# Minibinder design against a rhodanese-related sulfurtransferase

This site on a rhodanese-related sulfurtransferase from Gammaproteobacteria posed a problem of mixed chemistry. Acidic side chains sat among aromatic rings and a methionine, so a binder had to cover nonpolar surface without leaving the nearby carboxylates short of partners. All structures and binding outcomes here were computed by a structure prediction model, and none was measured in an experiment.

Target sequence: MHSTVVRPKPATSAEALAHFQRLMAFETDCWDVHYALNHNLQDFVLLDVRSLDTAKKGYIAGATLLPYPTINETTLSSYPDDTVFVVYCAGPHCNATEKAAVKLARLGRAVKKMIGGVTGWIDEGFELISDV

Starting 85-residue minibinder: HHHRSSRRSRGENRREAERLFREKAREFERLAEAAREGHRRGDERPYSELLLFARAVRDRLVRRFRGDRESAEYIQETYQRLVNV

A model of the two together, with the target as the first chain:
């Protein structure tokens, strides 16, 4: 009997080494995003990839609301090819960020995940805005 | 979470954060130099090491002084200067 912790099997040690050594190429965090937004250093497009109904109740000022199922060539057409996207969702238990990142990467777009999502943002004491 | 309610307590937190950054100053300088050298040769791996080290220091300090917004802002600002190489 194998637990669902070890099934599926982990990646090989070589794959894990490469993956964990490159985390800074895949991820950013709430502090760095918050600093950039509040110091006019936003050289990225911040995407809230949650559903619109959820996001409108509280999202990061400066984010574009773009639910991950709607990410495609057409919805991305207004963004220059060299745009760096940063994606976030509700928190560490939400896989919409990974789904959005896969879609963006398949379309040839630069992408990073803001780890922690909305949960991490609130935990750091940062504010949200709402459309209501 | 405990809050430091006194202005003197929060001033002490800033001074303590400053001392802890100073204790790491040699390590920050070595990592910054390695990051600058790496950048000149097109290698960003040393910069990633600087950033990982700096984030570990920032995150510990922010957590140590949780609830002290002014100290957290000082810590982030200092971190930003240290990684801007």
């Amino acid at each position: 009997m194998h637990s669902t912790v070890v099934r599926p099997k982990p990646a090989t040690s070589a794959e894990a080494l490469a993956h964990f050594q490159r985390l800074m190429a895949f991820e950013t965090d709430c502090w760095d995003v918050h600093y950039a937004l509040n110091h006019n250093l936003q050289d990225f497009v911040l995407l809230d990839v949650r559903s619109l109904d959820t996001a409108k109740k509280g999202y990061i000022a400066g984010a574009t609301l773009l639910p991950y199922p709607t990410i495609n060539e057409t919805t991305l057409s207004s963004y220059p090819d060299d745009t760096v996207f940063v994606v976030y969702c509700a928190g560490p238990h939400c896989n919409a960020t990974e789904k959005a990142a896969v879609k963006l990467a398949r379309l040839g777009r630069a992408v990073k995940k803001m780890i922690g999502g909305v949960t991490g943002w609130i935990d750091e004491g940062f504010e949200l805005i709402s459309d209501v | 979470h405990h809050h430091r309610s006194s202005r003197r307590s929060r001033g002490e937190n800033r001074r303590e954060a400053e001392r802890l950054f100073r204790e790491k100053a040699r390590e920050f300088e070595r990592l910054a130099e390695a990051a600058r050298e790496g950048h000149r040769r097109g290698d960003e791996r040393p910069y990633s090491e600087l950033l990982l080290f700096a984030r570990a220091v920032r995150d510990r300090l922010v957590r140590r002084f949780r609830g002290d917004r002014e100290s957290a802002e000082y810590i982030q600002e200092t971190y930003q200067r240290l990684v801007n190489v």

At the start, the binder's helix 2 laid S48, L51, L52 and R55 against target M24, while R55 and R58 formed salt bridges with target D29 and D32. Binder R58, V62, A72 and Q76 surrounded target W31. From helix 3, Q76 and Y79 hydrogen-bonded to target D32, and Q76 and Q80 rested on target Y35. Binder R66, in the connecting loop, hydrogen-bonded to the backbone of target D123.

Every mutation was in the binder. Each design was made from, and compared with, the parent sequence, meaning the best one found up to that point.

## 1. L52F + R63E

L52F + R63E gave a predicted gain over the starting sequence. The direct contacts did little to explain it. L52 had rested on target M24, which the larger F52 only grazed, and E63 had no lasting contact where R63 had brushed target E124.

Elsewhere, binder R66 gained a salt bridge with target E124 and Q76 gained a hydrogen bond to the backbone of target W31, although R55 stopped packing against target D29. These new polar links may have accounted for the gain, but neither mutation could be credited alone. Both were carried into the new parent sequence.

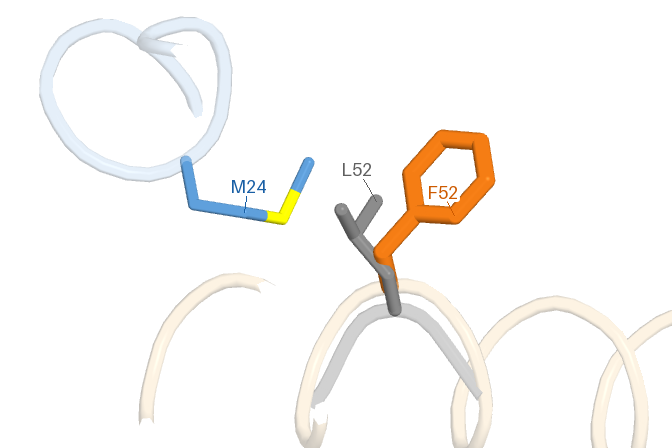
L52F beside target M24, with the old side chain in gray, the new one in orange and the target in blue. Here and below, any dashes link polar atoms that lie close in one sampled model; a bond that most other predictions lack is treated as absent in the text.

## 2. S48V + Q76R

With S48V + Q76R, computed binding went down sharply. V48 lay against target M24 as the serine had, and binder F52 now joined it. In helix 3, R76 still covered target W31 and reached F126, but gave up the glutamine's contact with Y35 and its hydrogen bonds to D32 and the W31 backbone. Binder R58 and R66 also lost their salt bridges with target D32 and E124, respectively.

A positive charge might seem to suit an acidic site, but the long arginine probably could not fit where the glutamine's amide had bonded. The parent sequence was kept.

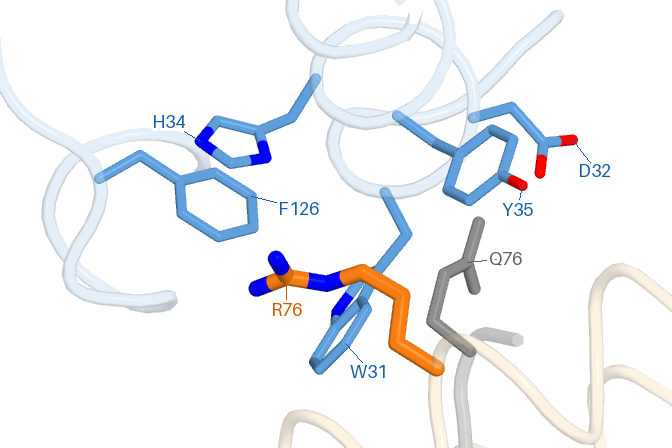
Q76R with target W31, D32, H34, Y35 and F126.

## 3. R55I + R58I

R55I + R58I was predicted to weaken binding greatly, and the model could no longer place the binder reliably. Both helix 2 arginines had paired with target D29 and D32, with R55 also lying against M24 and R58 against W31. Isoleucine offers nonpolar surface but no charge or hydrogen-bond donor, so the aspartates were presumably left without their main partners. Neither mutation was retained.

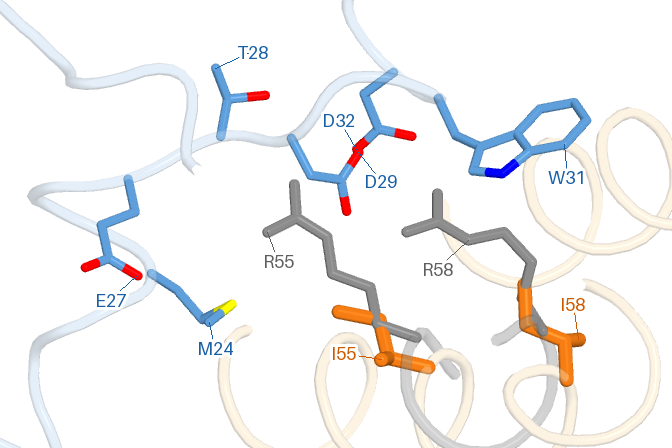
R55I + R58I laid onto the parent's pose, with target M24, E27, T28, D29, W31 and D32.

## 4. V62E + A72Q

A large predicted loss followed V62E + A72Q. These two small nonpolar residues, in helices 2 and 3, had flanked target W31. E62 still touched the ring but brought a negative charge close to target E124, while Q72 made only glancing contact with W31. Binder R66 lost its links to target E124 and the D123 backbone.

Charge repulsion and a poorer fit around the tryptophan were both plausible causes. The pair was discarded.

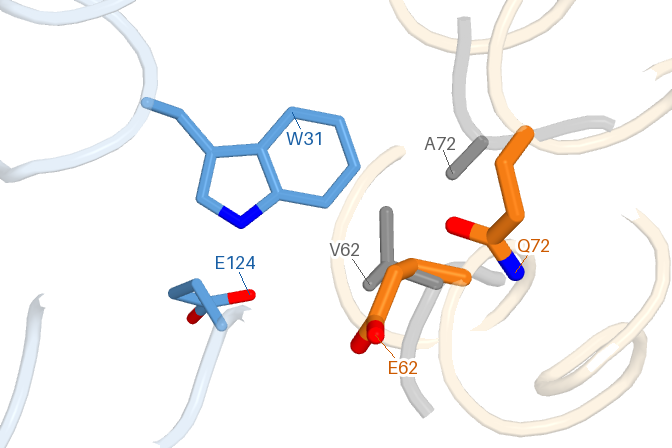
V62E + A72Q near target W31 and E124.

## 5. R66H + Q76N

R66H + Q76N lowered computed binding, though less severely than design 4. In the loop, H66 made no stable contact in place of the arginine's bonds to target D123 and E124. N76 stayed against target W31 but lost Y35 and the hydrogen bonds to D32 and the W31 backbone.

Asparagine carries the same amide as glutamine on a chain one carbon shorter, and histidine is shorter than arginine and mostly uncharged. Lost reach therefore offered a likely explanation at either position. The parent sequence stood.

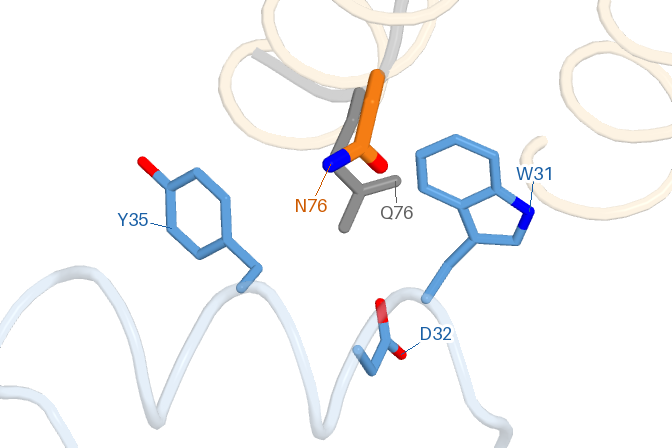
Q76N with target W31, D32 and Y35.

## 6. R58K + A72V

Computed binding fell steeply with R58K + A72V. K58 preserved the salt bridge with target D29 but not the one with D32, and it no longer lay against W31. V72 touched W31 as the alanine had, while binder Q76 lost its hydrogen bond to target D32.

The contacts suggested that charge alone was not enough at position 58, since arginine's broad, flat guanidinium can span neighbouring carboxylates more readily than lysine's amine. Crowding by the valine could also have contributed. Both mutations were dropped.

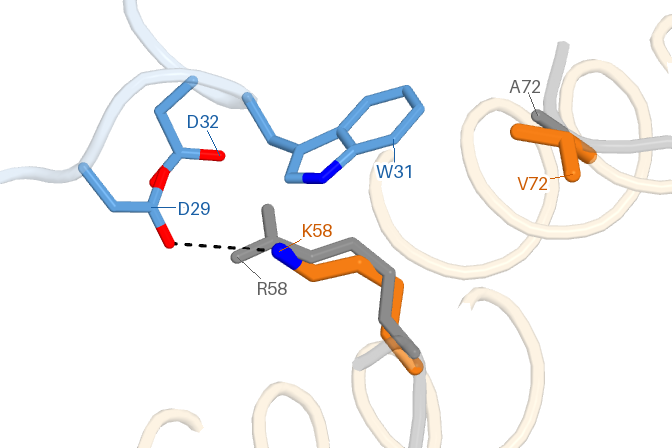
R58K + A72V with target D29, W31 and D32.

## 7. S48E + R58Y

S48E + R58Y produced a large predicted loss and left no dependable model of the complex. Glutamate put a charge where the serine had met nonpolar target M24. Tyrosine could in principle stack on target W31, but it could not reproduce the salt bridges from R58 to D29 and D32. Either change might have been responsible, and the parent sequence was unchanged.

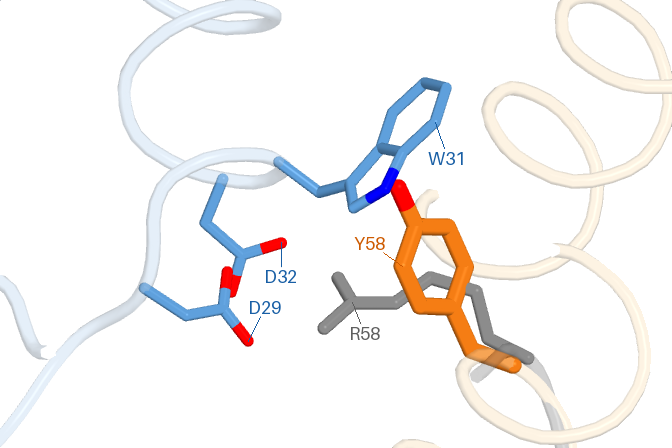
R58Y laid onto the parent's pose, with target D29, W31 and D32.

## 8. R55Y + R69P

R55Y + R69P was predicted to weaken binding severely, leaving the binder's placement uncertain. Tyrosine removed the charge through which position 55 had engaged target D29 and D32. R69 had only skimmed target G125, but proline lacks a backbone NH and may have disturbed the beginning of helix 3. The two effects could not be separated, and neither mutation went forward.

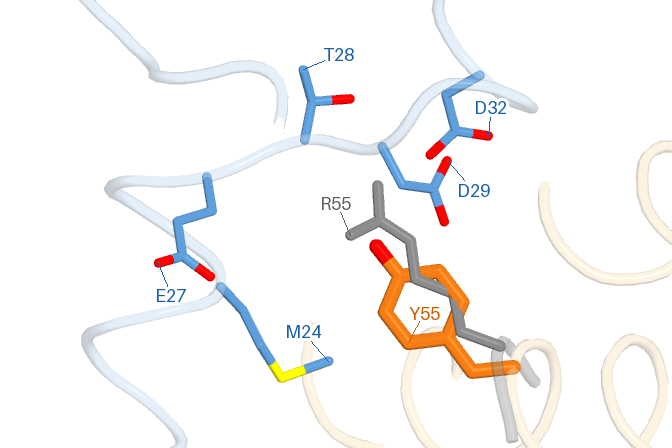
R55Y with target M24, E27, T28, D29 and D32.

## 9. R55E + Q76A

For R55E + Q76A, the predicted loss was large, and no trustworthy bound arrangement emerged. Glutamate reversed the charge at a position that had faced target D29 and D32, probably turning attraction into repulsion. Alanine removed the amide that had bonded to D32 and the W31 backbone, along with most of the side chain that had met Y35. The design was set aside.

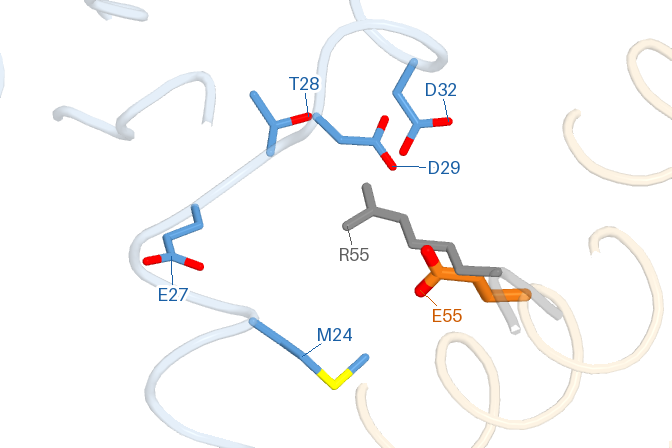
R55E with target M24, E27, T28, D29 and D32.

## 10. R58Y + Q76L

R58Y + Q76L sent computed binding far below that of the parent sequence, with no well-defined complex. Both original residues had combined packing on target W31 with a polar link to D32. The replacements could supply bulk, but tyrosine has no positive charge and leucine's side chain cannot hydrogen-bond. Nonpolar coverage apparently did not make up for those losses, and the parent sequence remained.

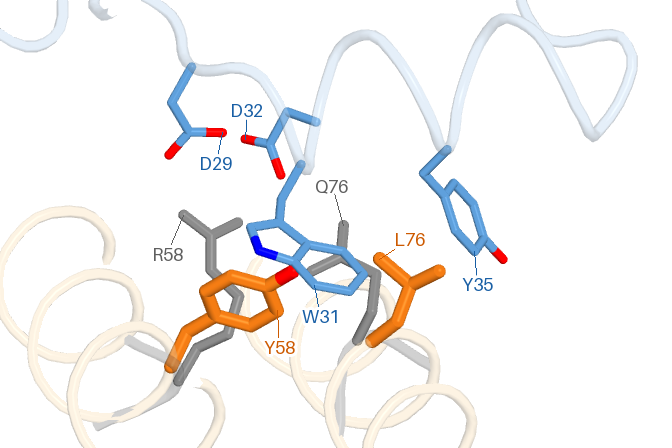
R58Y + Q76L laid onto the parent's pose, with target D29, W31, D32 and Y35.

## 11. S48P + R69T

S48P + R69T brought a steep predicted loss. The contacts changed too little to explain its size. P48 still met target M24, now joined by binder F52, and T69 lost only a faint contact with target G125. Binder Q76 also lost its hydrogen bond to the target W31 backbone.

Proline in helix 2 and a β-branched threonine in helix 3 might have strained the binder's own fold. Neither was kept.

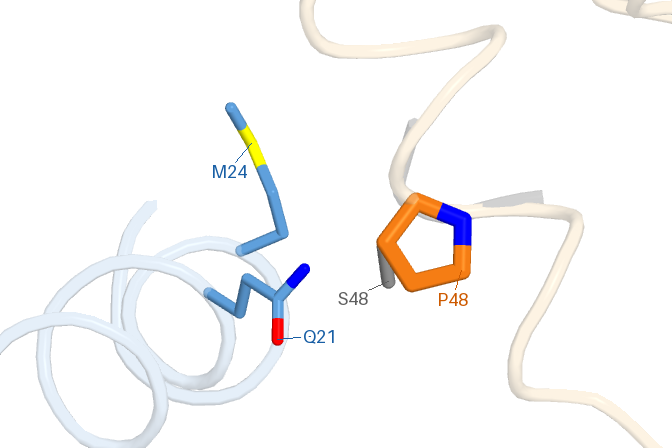
S48P near target Q21 and M24.

## 12. S48I + R55Y

Computed binding dropped heavily with S48I + R55Y, and the model did not settle on a credible complex. Both replacements could in principle have offered more nonpolar surface to target M24, but Y55 again forfeited the salt bridges with target D29 and D32. The similar outcome in design 8 pointed toward the shared R55Y, without clearing S48I. The parent sequence was retained.

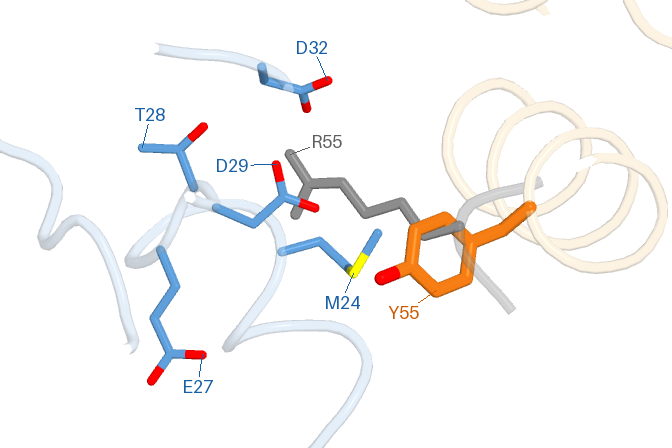
R55Y shown against target M24, E27, T28, D29 and D32.

## 13. R58F + R66H

R58F + R66H was predicted to weaken binding markedly, and the binder's position became unreliable. Phenylalanine could not pair with target D29 and D32, and histidine replaced the loop arginine that had held target D123 and E124. R66H had been part of a milder loss in design 5, which hinted that R58F did much of the damage here. This pair was also discarded.

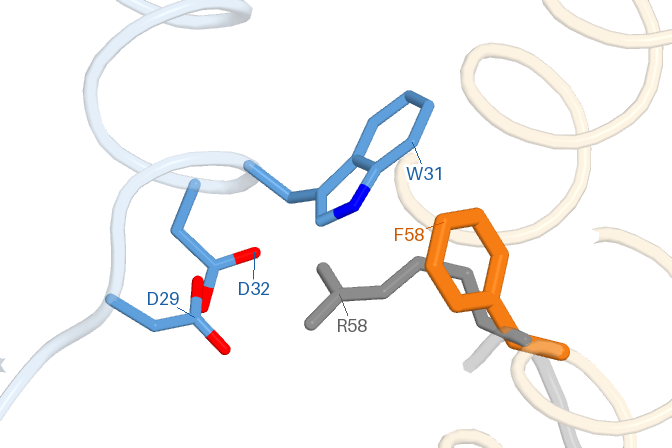
R58F with target D29, W31 and D32.

## 14. R58K + Y79F

R58K + Y79F led to a large predicted loss, with no convincing bound model. Phenylalanine removed the hydroxyl through which helix 3 residue Y79 had bonded to target D32, and K58 had already failed to reach that aspartate in design 6. Although both substitutions looked conservative, together they probably stripped D32 of too much support. The parent sequence stayed in place.

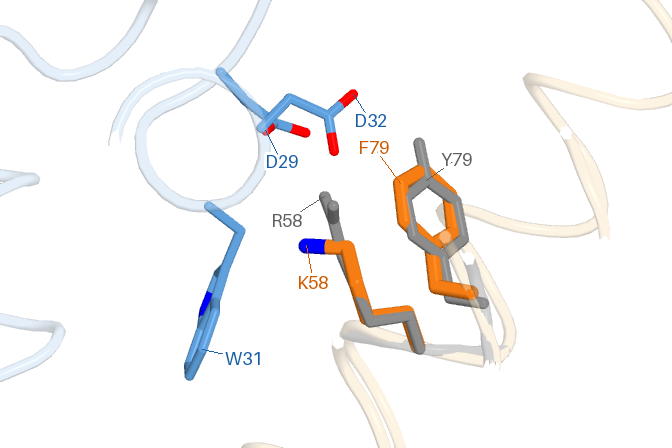
R58K + Y79F laid onto the parent's pose, with target D29, W31 and D32.

## 15. A54G + Y79K

A54G + Y79K was predicted to strengthen binding. Position 54, in helix 2, made no lasting target contact as either alanine or glycine. K79 replaced the tyrosine's hydrogen bond and packing on target D32 with a salt bridge. Binder F52 settled against target M24, and R55 gained a hydrogen bond to target T28 and packing on D29, while Q80 lost a hydrogen bond to D32.

A charged partner for D32 was a plausible source of the gain, though glycine might also have let helix 2 adjust. Both mutations entered the parent sequence.

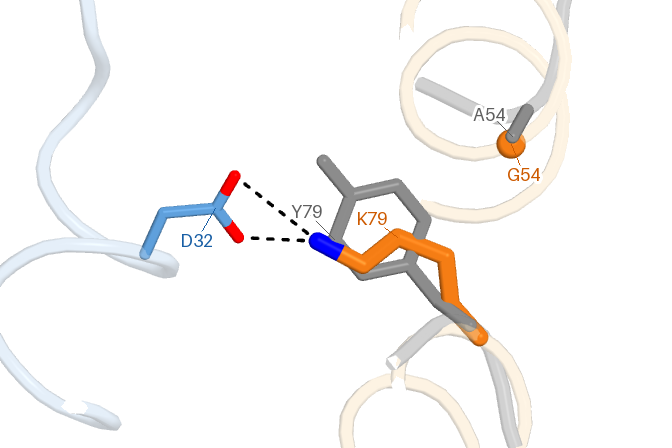
A54G + Y79K with target D32.

## 16. Q76E + Q80R

With Q76E + Q80R, computed binding went far below that of the new parent sequence, and the model gave no reliable placement. Glutamate matches glutamine in shape but cannot donate its side-chain hydrogen bonds, and it would have put a negative charge beside target D32. Arginine replaced a glutamine that had rested on target Y35, with an effect that could not be judged separately. Neither mutation was adopted.

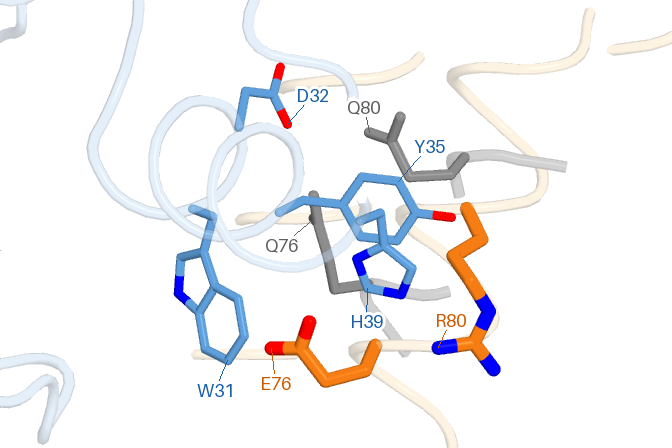
Q76E + Q80R laid onto the parent's pose, with target W31, D32, Y35 and H39.

## The final design

Design 15 was the best overall, carrying L52F + A54G + R63E + Y79K. It showed a large predicted gain over the starting sequence, and its interface was modelled with confidence. That model also included a hydrogen bond from binder R69 to the backbone of target G125.

Final sequence: HHHRSSRRSRGENRREAERLFREKAREFERLAEAAREGHRRGDERPYSELLFFGRAVRDRLVERFRGDRESAEYIQETKQRLVNV

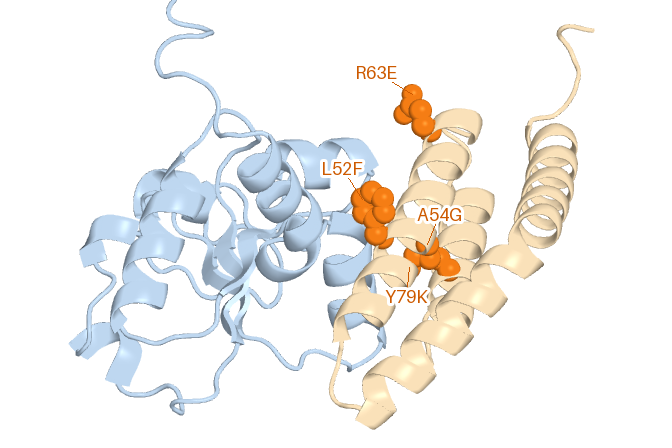
The whole final complex, with the target in pale blue, the binder in pale orange and the side chains that differ from the start as orange spheres.

## What this target wants from a binder

Because mutations came in pairs, the preferences at individual positions were inferred. The predictions favored positive charge around target D29 and D32, supplied by arginine at binder positions 55 and 58 and lysine at 79. Every design that replaced R55 or R58 suffered a large predicted loss, even with lysine at 58.

Around target W31 and Y35, the predictions favored glutamine at 76, which both packed and hydrogen-bonded, together with small nonpolar residues at 62 and 72. Binder Q80 added contact with Y35, and R66 tied the loop to target D123 and E124. Target M24 was covered by binder S48, L51, F52 and R55, and no design that replaced S48 improved computed binding.

The predictions disfavored acidic side chains beside target D29, D32 or E124, prolines in the interface helices, and aromatic or aliphatic replacements for the residues that paired with the aspartates.